# A minibinder against a staphylococcal MarR family regulator

The binder covered a mostly helical surface of a MarR family transcriptional regulator from Staphylococcus. Its helices 1 and 2 lay along the target's C-terminal helices, while helices 3 and 4 reached the N-terminal region and a neighbouring helix. All structures and effects on binding described here were computed rather than measured, and may be mistaken.

Target sequence: MSLEQSNVLTMLSNESMTISQITEKQGVNKAAVSRRISKLLDAGLVILEKPNANIDQRLKFITLSDNGKSYIKERKALINSIAHDFTNDFSTEDLEQVRHVLDIINHRMTNYSSKLS

Starting binder, 79 residues: SRQGIVARVSLLALIIGTKNPKVRKKLIKLFDAASNGDLDKMIKTKNELRKVFKSEGAEDQEEKILSGVDFAYDLVAFQ

Each variant was made from the current lead, initially the starting binder, and compared with it.

## The target's C-terminal helices

I5Y/I28V/D32E was predicted to be strongly deleterious. Binder I5 had rested against target L95 and R99, and tyrosine kept only R99. V28 still met target M109, but the longer E32 gave up a hydrogen bond to target N106. Either loss could have contributed.

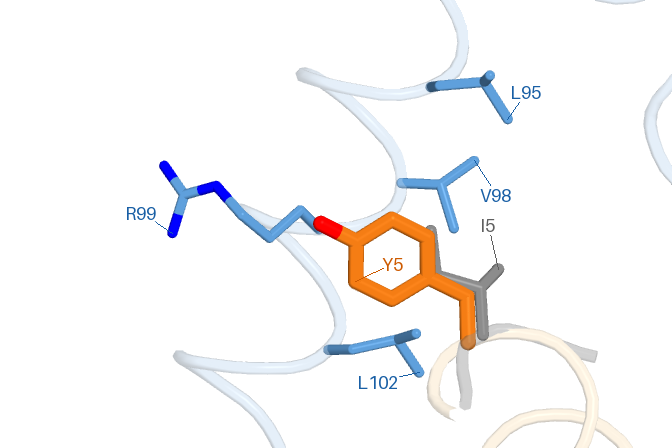
I5Y beside target L95, V98, R99 and L102, with the old side chain gray, the new one orange and target residues blue. The close-ups each come from a single predicted structure, whose polar contacts are dashed; the description keeps to bonds found in a majority of the models.

L12Y/D32A was predicted to be neutral and was not kept. Binder Y12 extended leucine's contact with target I105 to M109, while A32 could not hydrogen-bond to target N106. That bond may have been dispensable, or the added packing may have offset its loss.

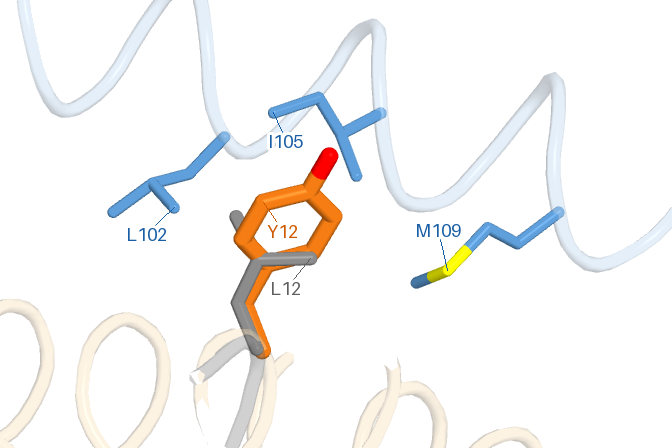
L12Y with target L102, I105 and M109.

R24K/Y73I outperformed the starting binder in silico and became the current lead. Binder R24 had made no lasting contact, whereas lysine lay against target L116. Nearby, binder K25 gained a hydrogen bond to the L116 backbone and binder I28 reached target S113; on helix 3, K44 bonded to the backbone of target E24. Position 73 only grazed the target with either residue, so a better seated helix 2 is a plausible explanation, though neither edit was tested alone.

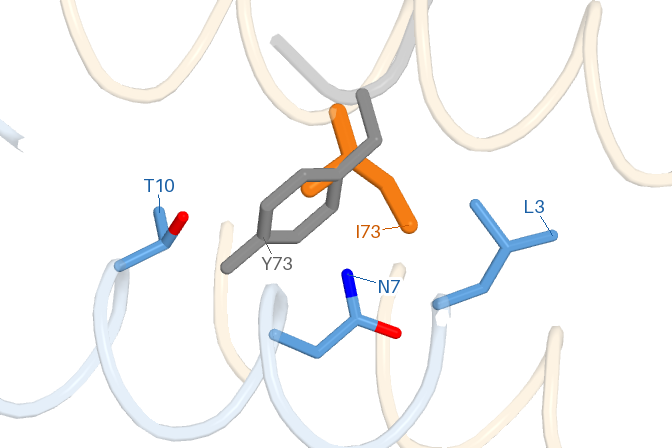
Y73I near target L3, N7 and T10.

## Polar contacts around the rim

D32L/N47W ranked lower than the current lead. Binder L32 exchanged the hydrogen bond to target N106 for packing against N106 and M109. On helix 3, W47 spread across target E4, V28 and R36, losing asparagine's bond to the target Q26 backbone. Binder K44 also let go of target E24, suggesting that the bulky ring disturbed this edge.

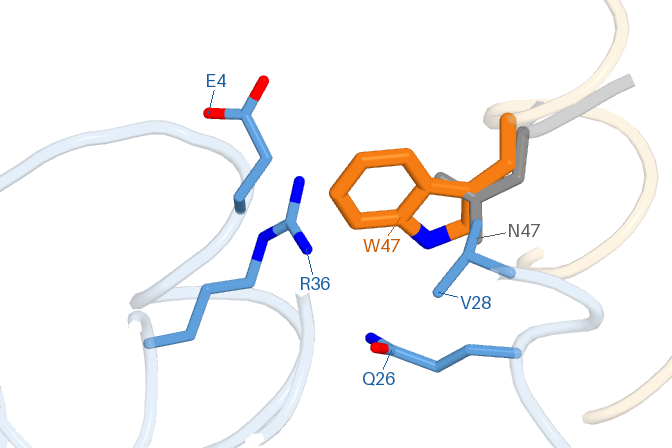
N47W among target E4, Q26, V28 and R36.

R2K/L12D/F78L was expected to reduce affinity sharply. Binder K2 kept a hydrogen bond to the backbone of target T87 but lost the one to its side chain. D12 left the hydrophobic target residues I105 and M109 and sat near the like-charged D103, while L78 lost target I72 and R75. The whole binder shifted, perhaps because a carboxylate was poorly suited to leucine's nonpolar site.

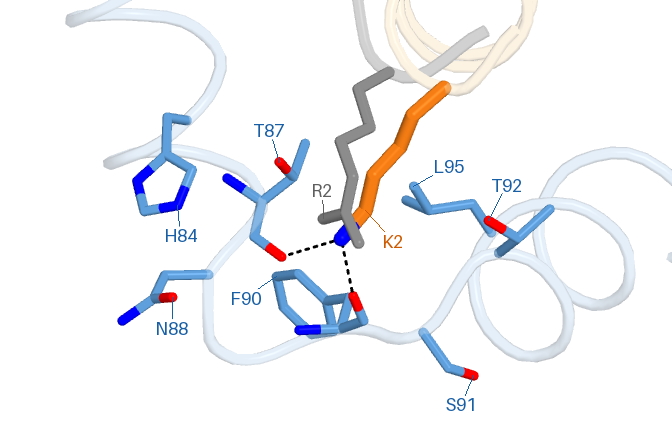
R2K with target H84, T87, F90 and L95.

Q3R/K44I underperformed by a wide margin in silico. Binder R3 preserved the hydrogen bond to target N80 and leaned on A83, which binder V6 stopped touching. Isoleucine at 44 could not replace lysine's bond to the target E24 backbone, and it met target K25 instead of Q26 and G27. These modest changes did not readily explain so large a drop.

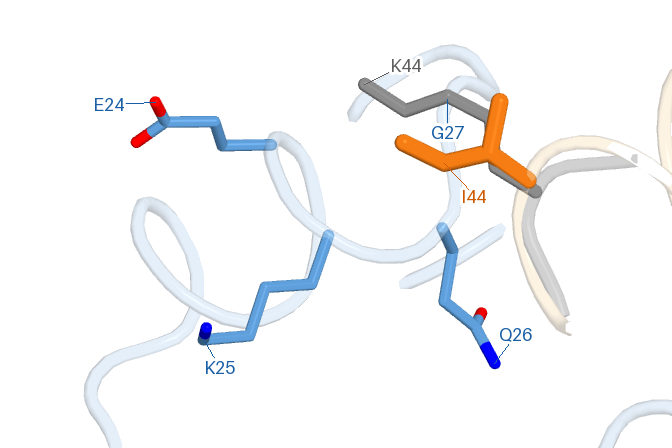
K44I beside target E24, K25, Q26 and G27.

## Helices 3 and 4 and their surroundings

R50G/D74V ranked far lower. Binder R50 had formed a salt bridge with target E4, and binder D74 with target R75. Glycine made no lasting contact, and valine kept only the packing against target I79. Leaving these target charges without their partners probably hurt, and glycine may also have loosened helix 3.

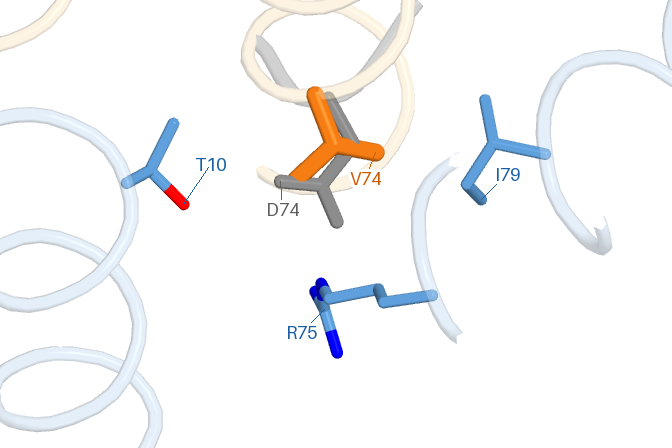
D74V with target T10, R75 and I79.

For L39E/F78I, the prediction was a large loss of affinity. Binder position 39 hardly met the target before or after. The ring of binder F78 had spanned target I72, R75, K76 and I79, whereas isoleucine lost the first two and picked up N80. A smaller, branched side chain seemed to fill this site poorly, although the new charge at 39 could share the blame.

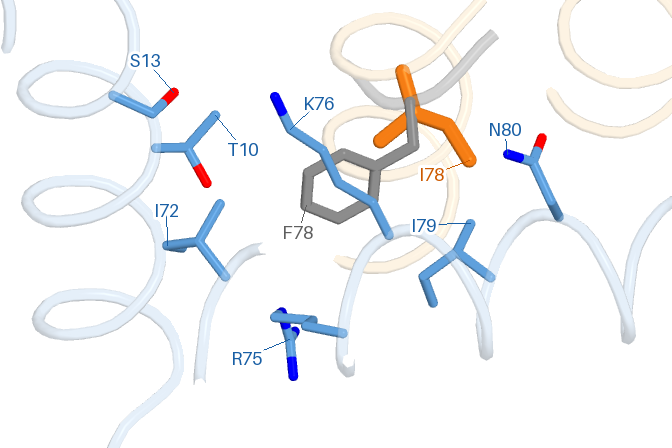
F78I among target I72, R75, K76, I79 and N80.

R8L/S35Y/D70N was predicted to be deleterious. Binder L8 stayed against target L102 but lost arginine's salt bridge to D103. Y35, replacing a serine that only brushed target N106, packed there and hydrogen-bonded to D103. Binder N70 kept aspartate's contact with target L3 and its hydrogen bond to N7. The contacts pointed to no clear cause.

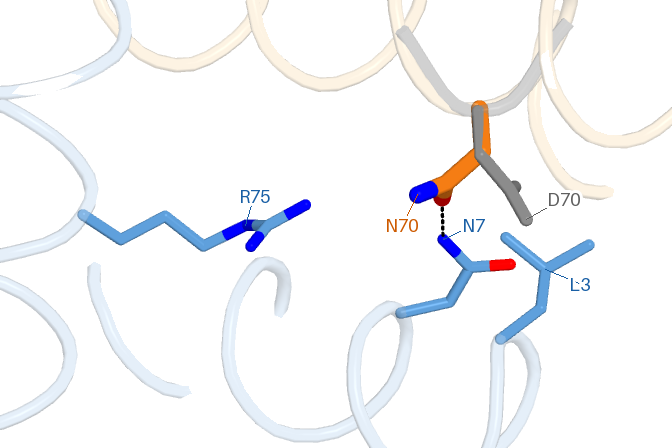
D70N near target L3, N7 and R75.

I28V/D74E/F78L underperformed in silico. Binder E74 retained the salt bridge to target R75, but L78 lost target I72 and I79. The shorter V28 no longer reached target S113, and binder K25 came away from target L116. Reduced packing at both ends of the interface was a likely reason.

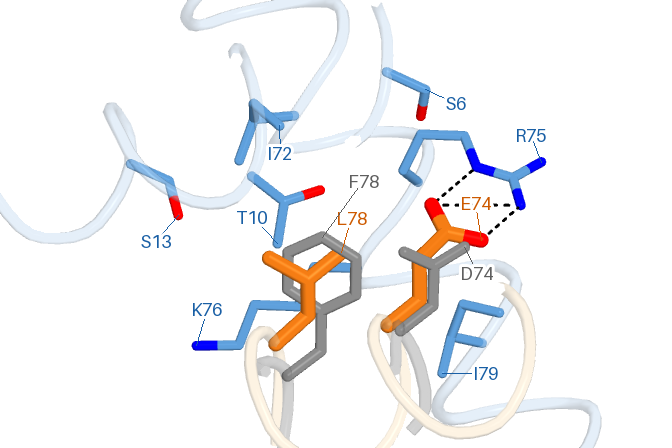
F78L and D74E with target T10, I72, R75, K76 and I79.

R50K/F78M was expected to reduce affinity. Binder K50 still paired with target E4, though close to the positive R36. Methionine at 78 covered target K76 and I79 but not I72 or R75, so a flexible chain apparently could not substitute for the flat ring.

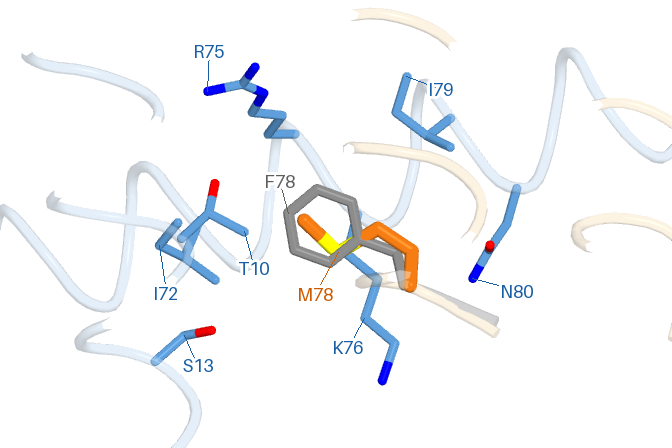
F78M among target I72, R75, K76, I79 and N80.

P21D/R50K/F71Y ranked level with the current lead and was not adopted. Binder D21 added contact with target L116 and a hydrogen bond to S117, and Y71 sat on target I79 and I82 as phenylalanine had. K50 again bridged to target E4 near R36. Its tolerance here suggested that F78M was the costlier edit in the previous variant, unless these companions masked a penalty.

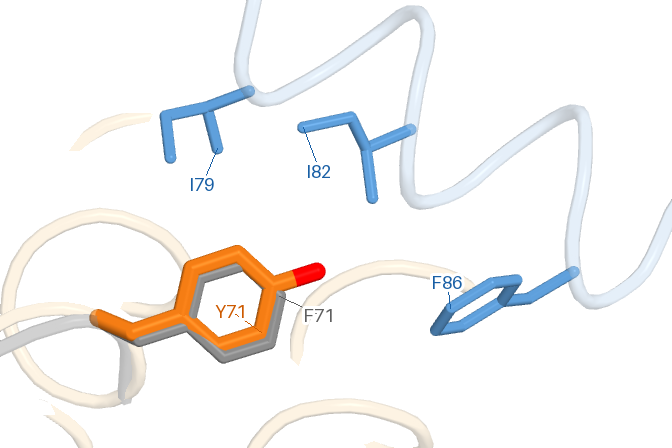
F71Y against target I79, I82 and F86.

I28L/I73L/D74N was predicted to be highly deleterious. Binder N74 reduced the salt bridge with target R75 to a hydrogen bond, while position 73 remained at the fringe. L28 kept target M109 but lost S113, and binder K25 lost target L116. As with D74V, removing the acid coincided with a large drop, but helix 2 had also lost contacts.

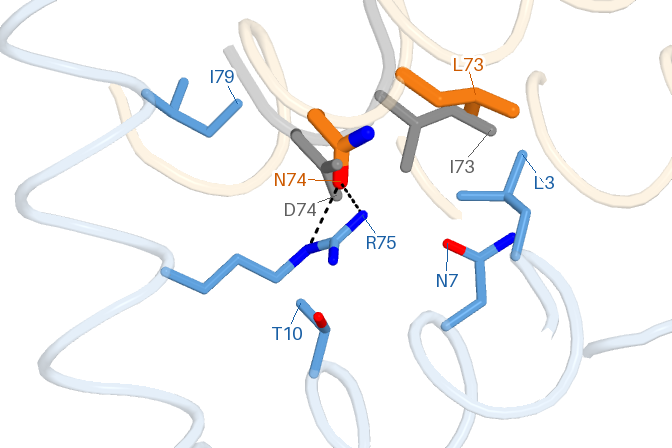
D74N and I73L with target L3, N7, T10, R75 and I79.

## Helix 1 and the target's N-terminal region

V6L/D70E left predicted affinity essentially unchanged, and the current lead stayed. Binder L6 occupied valine's place against target A83 and F86, and E70 preserved the contact with target L3 and the hydrogen bond to N7. Both sites appeared to have room for an extra carbon.

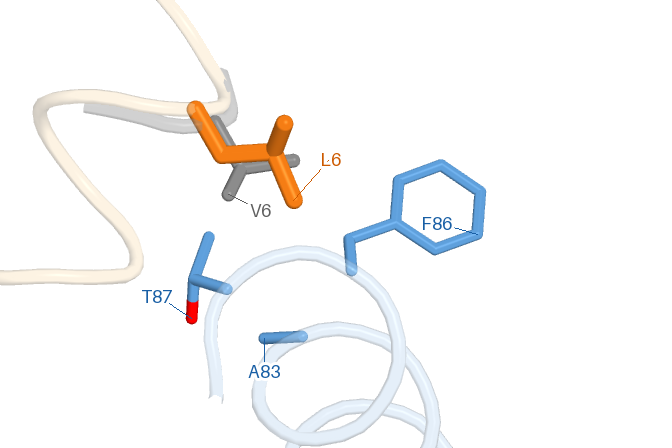
V6L with target A83, F86 and T87.

I43F/N47Q was also predicted to be neutral and was set aside. Binder F43 stayed on target M11 and exchanged Q26 for N7. Q47 lay on target G27 and V28 without the hydrogen bond to the Q26 backbone, and binder K44 lost its bond to target E24. Neither bond seemed essential.

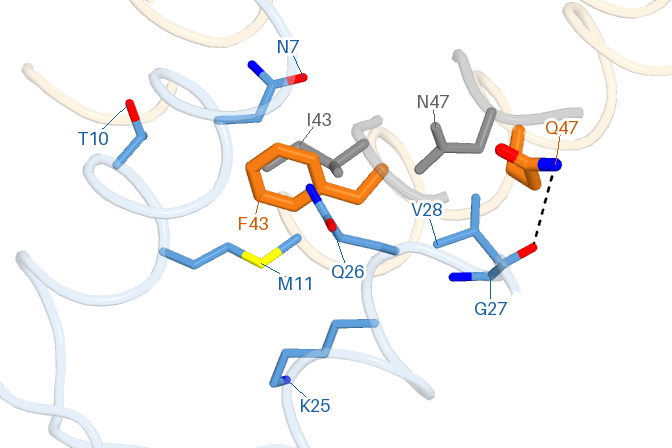
I43F and N47Q with target N7, M11, Q26, G27 and V28.

R8M/N47G/D70Q ranked higher and became the current lead. Binder M8 gave up the salt bridge to target D103, kept L102 and added packing against R99, whose long aliphatic stem suits methionine; leucine at this position had reached only L102. Binder S35 gained hydrogen bonds to target R99 and N106. G47 scarcely contacted the target, and Q70 packed against target L3 and N7 without the earlier hydrogen bond. Closer packing around position 8 may have outweighed the lost polar contacts, but no edit was isolated.

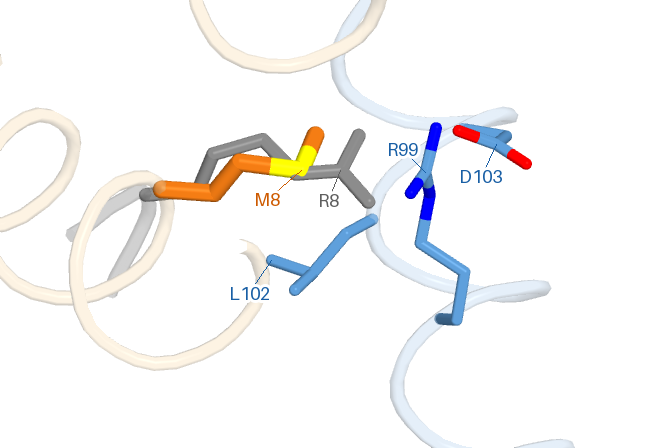
R8M with target R99, L102 and D103.

## The resulting design

The best design carried R8M/R24K/N47G/D70Q/Y73I. It ranked far higher than the starting binder, with a confidently predicted interface.

Final binder: SRQGIVAMVSLLALIIGTKNPKVKKKLIKLFDAASNGDLDKMIKTKGELRKVFKSEGAEDQEEKILSGVQFAIDLVAFQ

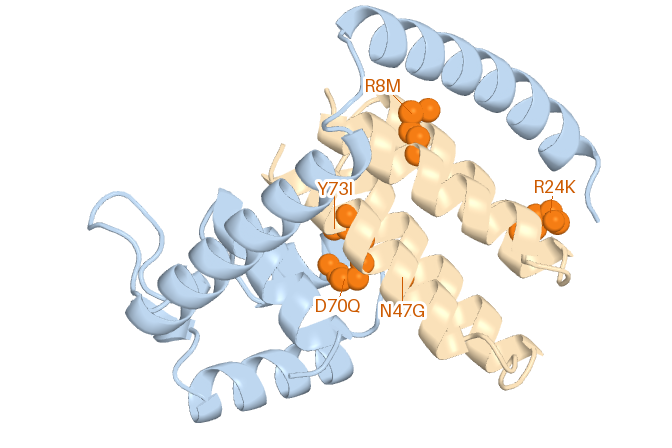
The whole final complex, with the target pale blue, the binder pale orange and side chains that differ from the start as orange spheres.

## What this target wants from a binder

Edits always came in groups, so preferences at single positions are inferences. The predictions favored a hydrophobic face, made of binder I5, V6, M8, V9, L12, I28 and F31, over target F86, L95, L102, I105 and M109. Larger nonpolar or aromatic residues were tolerated at binder positions 6 and 12. Isoleucine was preferred at 28, where it also reached target S113, and lysines at 24 and 25 covered target L116.

On helix 4, the predictions favored phenylalanine at 78, spanning target I72 to I79, and aspartate at 74, opposite target R75. Every variant that replaced either ranked lower. A basic residue at binder position 50 suited target E4, and binder R2 and Q3 supplied hydrogen bonds to target T87 and N80. Positions 47 and 70 did not need their original hydrogen bonds, nor position 8 its salt bridge.

The predictions argued against an acid at binder position 12, an aliphatic residue at 78 and loss of charge at 74, and less clearly against bulky rings at 5, 35 and 47.